Exploring a minibinder interface on an AraC effector-binding domain

A phenylalanine sits near the start of a helix in our target, just beyond a proline-glycine turn, and several side chains of the starting binder leaned against it. The target is an AraC effector-binding domain-containing protein from Bacillales, possibly just one domain of it, and the binder is a 66-residue miniprotein with three helices. None of these binders was made or assayed, so every structure and outcome is a prediction.

The target sequence: MGIQVIEREEIKVVGISWNGTYSELGTIPGLFAKMIDRLEEVSHQTKEPFLIAPFHDRETEVTYYVTKPVEKIDEIPEGMVGFTIPSKNYVFTVHKGSHEDIEKTYQKVYVWMEEYGYERDYSALSLEIFKEEYKLPSALGDLHYEIYVPVKAYKE

The starting binder: SSELVPVGAMAVLLEALREESKERLGEEPFEEFLEEWREAVRDETNGRAVWRIFMRHARKLLARLR

Modelled complex:
């Protein structure tokens, strides 16, 4: 599993959001299914990636989005939001494996960041990126997605 | 300082469990899983604990789908 630092340019997105405490995650609506059903309402979609899920995970709560990248933000469909994810440096890796292995993937990222002196930037959005070729998994299948952890400017 | 919580992975698995469990096992097993998980995390404020409790309950439902 490769871990590297990558810079991404700003990304304009349109999509749906959810906000709540961690204990409220069990009440999260089917956000992916809802967004997929409404994709045709979004103007100026880029072909790739299929979906971007930006999020802020705070101490006790999370704001989570399921969005489609767009070339520009014009009319925003009812119940959706549009915004620009700023240009940023990320620690990047790909998860491909069982859902049970996800915790190990994130632990390896944090160990790697500590070893190489990168600090997570809690003021910036984390990204989970889903490509069309990966398709959303079945319950017993492998999950395959890209993980982007925003980092502060590299320290000398 | 909290570790990153895999919210997207949780959301995707929850949606898959809902669809496949209802299709293959009927509605009751998924609803039981959901009720048990929600009750177990009712007062939980730590995201990693919520994820671990989620996986504990999800494993039981996943085993029935195999």
């Amino acid at each position: 599993m490769g871990i590297q630092v990558i810079e991404r340019e700003e990304i304009k997105v349109v999509g749906i959001s959810w906000n709540g405490t961690y204990s409220e995650l069990g009440t999260i609506p089917g956000l992916f299914a809802k967004m997929i059903d409404r994709l045709e309402e979004v103007s100026h979609q880029t072909k790739e990636p299929f979906l971007i899920a930006p999020f802020h995970d705070r101490e006790t709560e999370v704001t989570y989005y399921v969005t489609k990248p767009v070339e520009k933000i014009d009319e925003i469909p009812e119940g959706m939001v549009g915004f620009t994810i700023p240009s940023k440096n990320y620690v990047f890796t790909v998860h491909k494996g069982s859902h049970e292995d996800i915790e190990k993937t994130y632990q390896k990222v944090y160990v790697w960041m500590e070893e190489y002196g990168y600090e997570r930037d809690y003021s910036a959005l984390s990204l989970e990126i889903f490509k069309e070729e990966y398709k959303l998994p079945s319950a017993l299948g492998d999950l395959h997605y890209e993980i982007y952890v925003p980092v502060k400017a590299y320290k000398e | 300082s909290s570790e990153l919580v895999p919210v997207g992975a949780m959301a995707v698995l929850l949606e898959a469990l809902r669809e496949e469990s209802k299709e293959r096992l009927g509605e009751e097993p998924f609803e039981e899983f959901l009720e048990e998980w929600r009750e177990a995390v009712r007062d939980e404020t730590n995201g990693r604990a919520v994820w671990r409790i989620f996986m504990r309950h999800a494993r039981k439902l996943l085993a029935r789908l195999r």

That phenylalanine is F32. The binder laid its first helix across it, while its N-terminal loop ran past the target's Y106, Y110 and Y122. Its second helix met the target's L25 and G26, and its third offered arginines to E100 and E103. Each mutant was built on the best design so far and compared with it. Mutations always refer to the binder, and the residues they touch belong to the target.

We begin with E20→A and L62→R. The glutamate in helix 1 had rested on S138 and A139, hydrogen bonding to the A139 backbone, while the leucine in helix 3 lay against A139 and L140. The mutant was a poorer predicted binder. Alanine only grazed A139 and arginine only grazed E100, so both positions had let go of the same target loop. That probably mattered, though we cannot divide the blame.

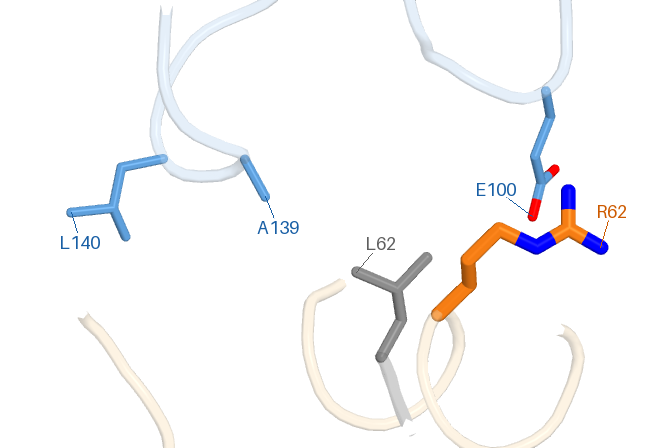
L62→R near the target's E100, A139 and L140, with the old side chain gray, the new one orange and target residues blue. In every panel, a dashed line is a polar contact in that particular model; the discussion ignores those that don't recur across predictions.

The next mutant combined A9→Y with T45→F. The alanine in helix 1 had nestled against I102 and Y145, and the loop threonine had skimmed Y22, E59 and T60. The pair was computed to be unfavorable. Tyrosine reached H99 and L143, but the binder's P6, L13 and M55 each lost packing, while phenylalanine stayed peripheral. Perhaps the large ring at position 9 displaced its neighbors.

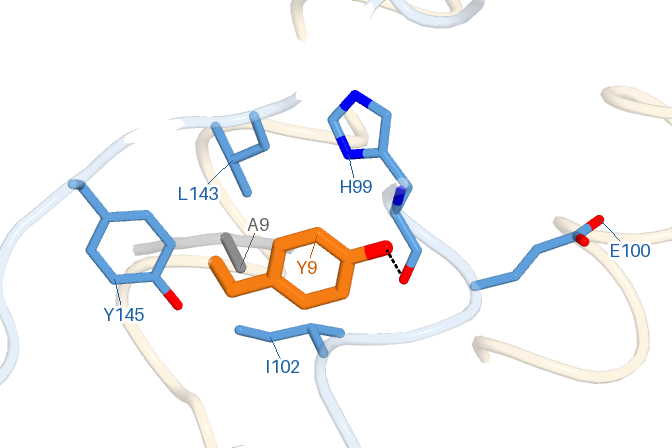
A9→Y among the target's H99, I102, L143 and Y145.

E3→W and A16→W introduced tryptophans where the loop glutamate had touched Y110 and the helix 1 alanine had met S138 and A139. Predicted affinity fell. The first tryptophan moved to E103 and Q107, and the second kept only S138. The binder's L13 and E20 also lost packing and a hydrogen bond, respectively, at A139, suggesting that bulk at position 16 held that loop away.

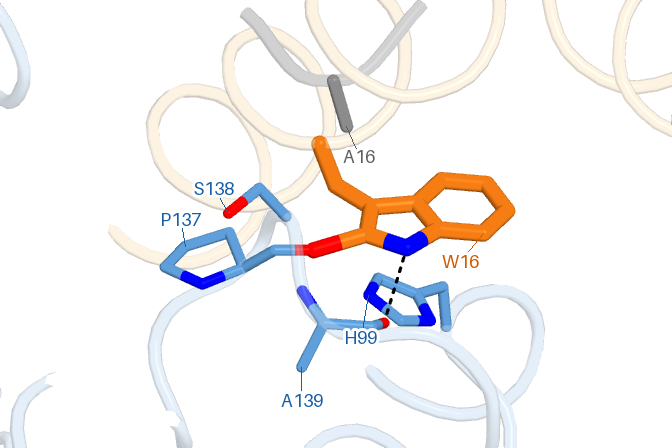
A16→W beside the target's P137, S138 and A139.

Then came E15→R with E44→Y. The binder's E15 had lain against G30 and F32 and hydrogen bonded to the backbone of L31, F32 and A33, whereas E44 only brushed S23. Predicted binding was weaker. Arginine touched F32 and L136 without those bonds, and tyrosine found no lasting partner. The first turn of a helix exposes backbone NH groups that suit a carboxylate, and arginine, itself a donor, is unlikely to substitute.

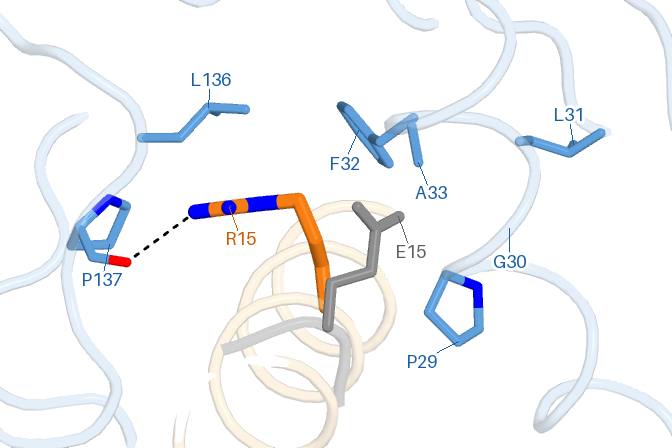
E15→R by the target's P29 to A33, L136 and P137.

L13→K was paired with T45→Q. The leucine in helix 1 had contacted H99 and A139, and the threonine was at the fringe. This combination was predicted to be damaging. Lysine kept H99 and traded packing on A139 for a bond to its backbone, while glutamine remained marginal. Partly burying a charge may have cost more than that bond returned.

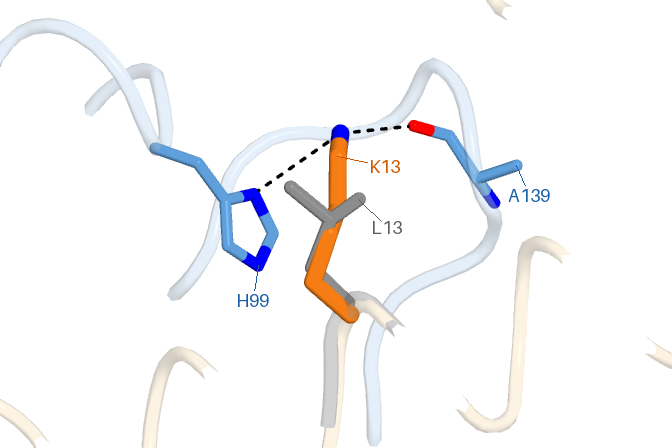
L13→K with the target's H99 and A139.

E15→A and R66→V shortened the glutamate at the target's helix start and the terminal arginine that lay on L140. The result was a poorer predicted binder. Alanine still touched F32 but could not make the side-chain hydrogen bonds, and valine hardly reached L140. Either loss could have contributed.

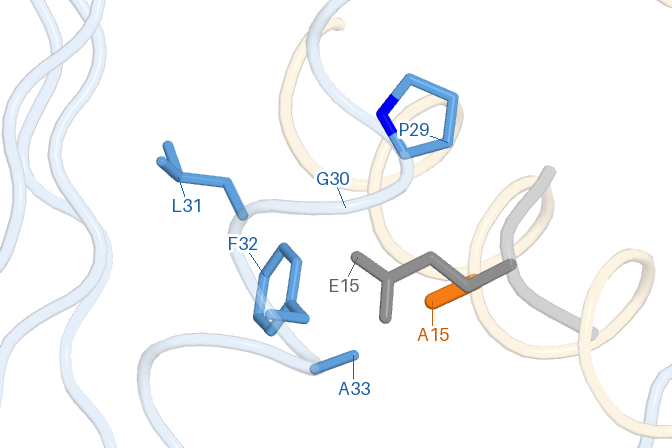
E15→A facing the target's P29 to A33.

E3→T, on its own, replaced the glutamate resting on Y110. Predicted binding was essentially unchanged, and the starting design stayed in place. Threonine left Y110 and merely brushed D57 and R120, so the original contact was apparently worth little.

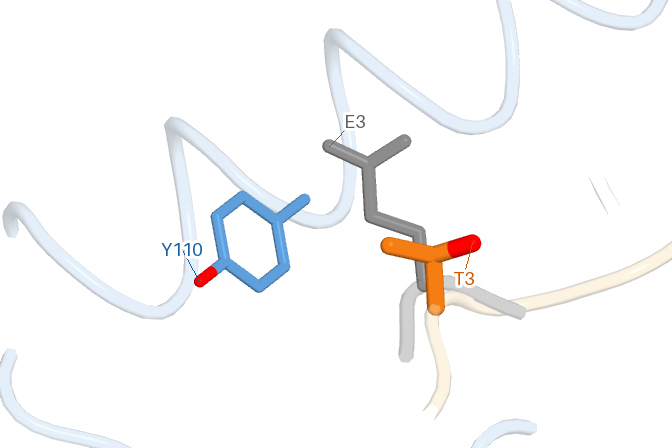
E3→T near the target's Y110.

E15→P was another single mutation, at the glutamate bonded to the backbone of L31 through A33. Predicted affinity dropped. Proline made only a faint contact with G30, and the binder's A9 came off Y145. Here position 15 alone was responsible, although proline could both remove the hydrogen bonds and distort the binder's helix.

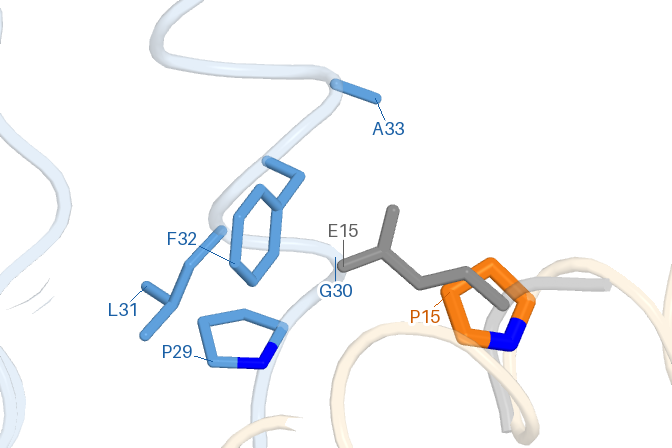
E15→P opposite the target's P29 to A33.

V12→L and L14→A both fell in helix 1. The valine had sat against F32, F130 and P137, and the leucine had only grazed L25 and I28. This mutant was a better predicted binder and became the best design so far. Leucine at 12 kept the valine's partners and added L136, alanine at 14 settled on P29, and the binder's G8 gained a backbone bond to Y64. A fuller hydrophobic pocket and a closer-seated helix are both plausible reasons, and the mutations were not tried separately.

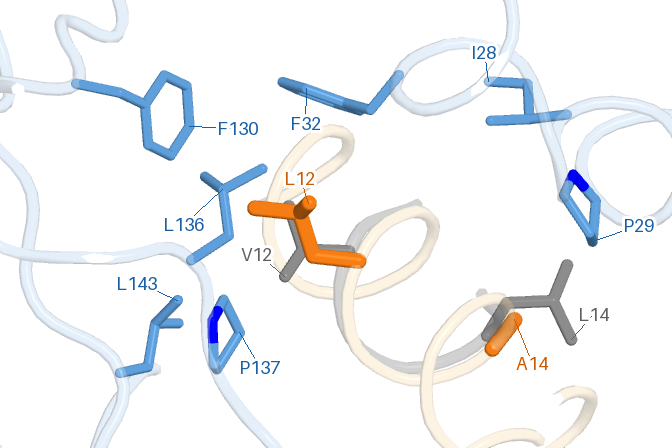
V12→L and L14→A among the target's P29, F32, F130, L136 and P137.

On that background came A9→P and N46→R. The alanine now only lightly touched H99, I102, L143 and Y145, and the loop asparagine had no regular partner. The pair was predicted to be tolerated, with no real gain, and was not kept. Proline fitted against I102, L143 and Y145, while arginine skimmed E59. A compact ring seems acceptable this early in a helix, where proline causes less disruption.

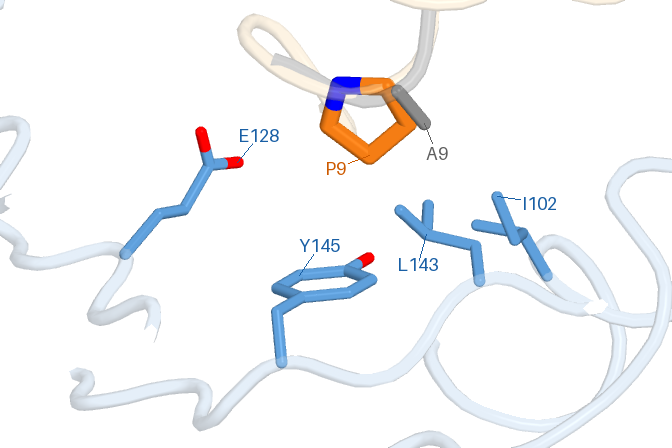
A9→P with the target's I102, E128, L143 and Y145.

L12→I and L13→Y changed the leucine on F32, F130, L136 and P137 and its neighbor on H99 and A139. Predicted affinity held about level, so both leucines stayed. Isoleucine exchanged L136 for Y134 and L143, and tyrosine packed broadly while bonding to the backbones of H99 and G141. But the binder's E15 lost its bonds to L31 and F32, so gains in one place may have offset losses in another.

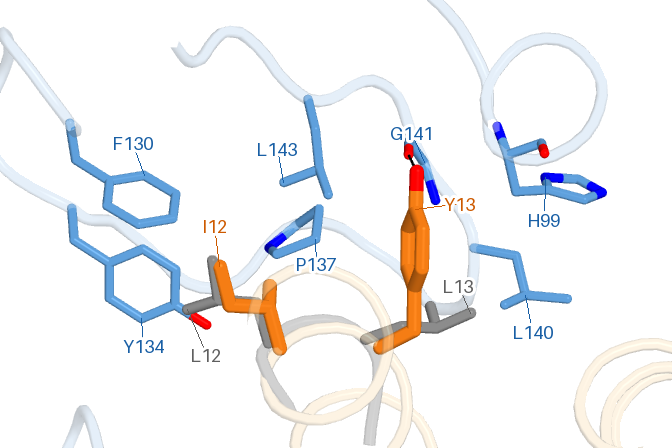
L12→I and L13→Y among the target's H99, F130, Y134, P137, G141 and L143.

E3→P was combined with E15→A. The first glutamate had touched Y110, and the second by now lay on P29, G30 and F32, bonding to the backbone from G30 through A33. Predicted binding was far weaker. Proline preserved the Y110 contact, but alanine was left barely in reach of G30. The lost bonds at the helix start are the likelier cause, though proline may have contributed.

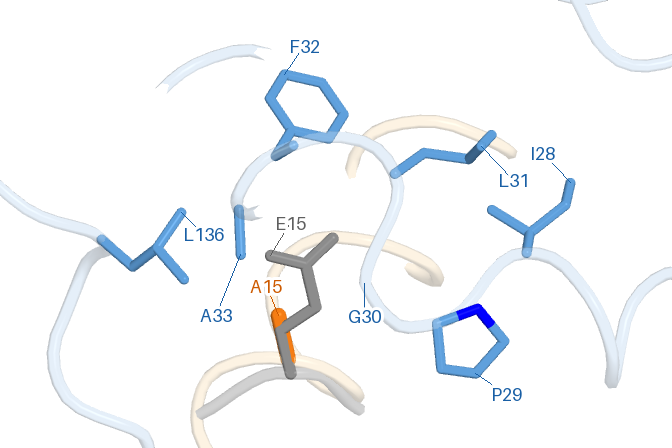
E15→A near the target's I28 to A33 and L136.

Next, S2→P accompanied L62→R. The serine in the N-terminal loop had made a backbone bond to Y122, and the leucine at this stage rested on A139. The pair was computed to be favorable, and both mutations were carried forward. Proline lay against R58 and Y122 and made a backbone bond to R120, possibly stiffening the loop too. Arginine bonded to the backbone of A139 and L140 and packed on L140. It had missed that loop when paired with E20→A, so its value probably depends on its surroundings, and neither mutation can take sole credit.

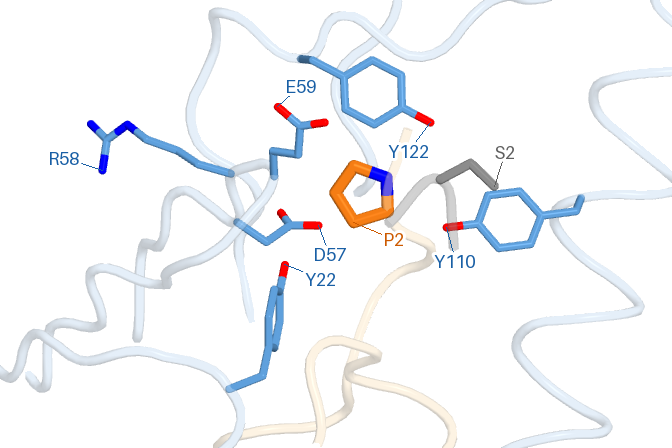
S2→P beside the target's D57, R58, E59 and Y122.

V7→I added one carbon to a residue at the start of helix 1, then in contact with L25 and Y64. Predicted affinity rose, making this the best design so far. Isoleucine kept both partners and reached V62, and its backbone bonded to E128. The gain belongs to this mutation alone, most likely because it filled hydrophobic space while retaining valine's branched shape.

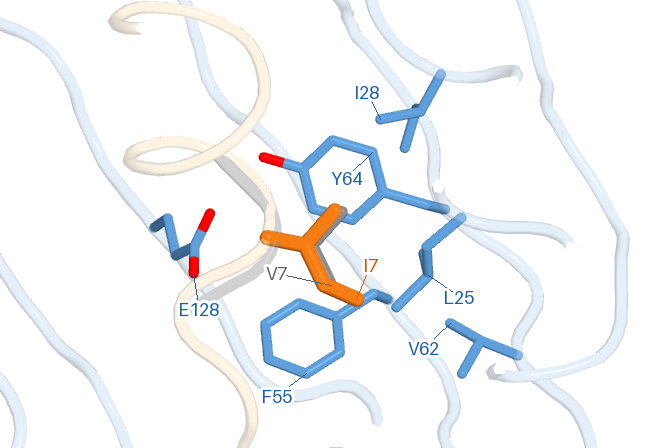
V7→I among the target's L25, V62, Y64 and E128.

E3→K and L34→T altered two lightly engaged residues, a glutamate now just brushing D57 and Y110, and a helix 2 leucine just brushing G26 and P29. They were predicted to be damaging. Lysine stayed marginal and threonine lost touch with the target. The backbone bonds from the binder's P2 to R120 and I7 to E128 disappeared, but the mutated residues' own contacts do not explain why.

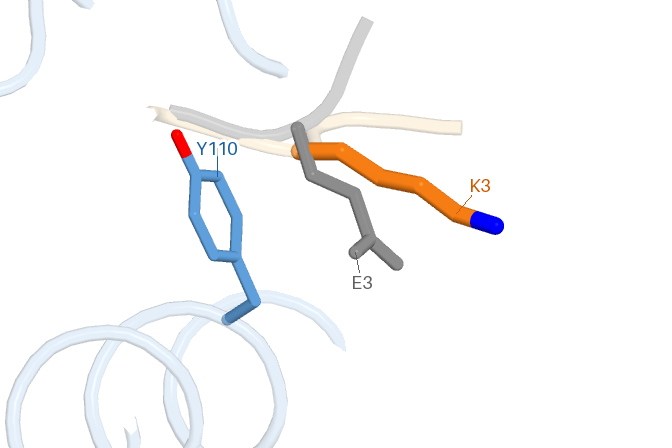
E3→K near the target's Y110.

E15→Y put an aromatic ring in place of the glutamate that bonded to the backbone from G30 through A33. It was a much poorer predicted binder. Tyrosine packed against F32, A33, I36 and L136 but made none of those bonds, and the binder's P2 and I7 lost their bonds to R120 and E128. Extra packing apparently could not replace a carboxylate at this helix start.

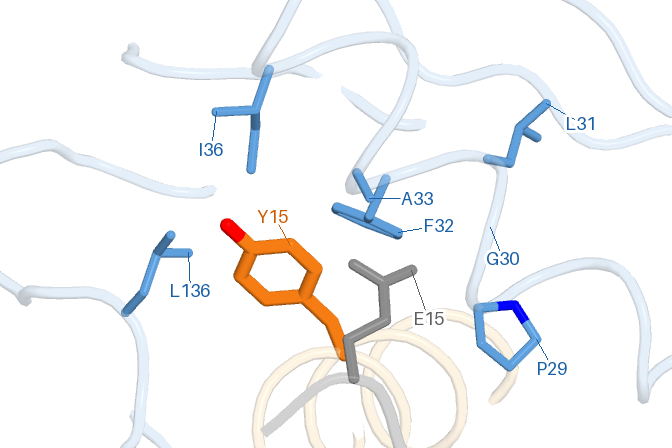
E15→Y by the target's P29 to A33, I36 and L136.

The best design overall carried S2→P, V7→I, V12→L, L14→A and L62→R. Its predicted binding was far stronger than that of the starting design, and its interface was modelled with confidence.

Its sequence: SPELVPIGAMALLAEALREESKERLGEEPFEEFLEEWREAVRDETNGRAVWRIFMRHARKLRARLR

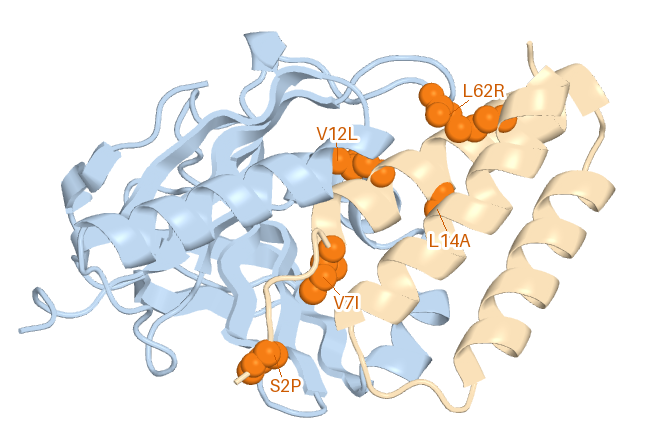
The whole final complex, with the target pale blue, the binder pale orange and side chains that differ from the start as orange spheres.

So what does this target want? The predictions most consistently favor glutamate at binder position 15, capping the target helix that holds F32. Every mutant that replaced it with arginine, alanine, proline or tyrosine had weaker predicted binding. Around it they favor moderate hydrophobic side chains: isoleucine at 7 against L25, V62 and Y64, and leucine at 12 against F32 and F130, together with alanine at 14. Proline at 2 and arginine at 62 were favored as a pair, engaging Y122 and the loop around A139. The binder's L4, W37, W51 and the arginines facing E100 and E103 also carried the modelled interface, but were never varied.

More tentatively, because the evidence comes from paired mutations, the predictions favor small residues at 9 and 16, an uncharged residue at 13 and keeping glutamate at 20. Position 3 accepted threonine, and the loop at 44 to 46 offered little contact. They argue against bulky rings at 9 and 16, and above all against giving up the carboxylate at 15.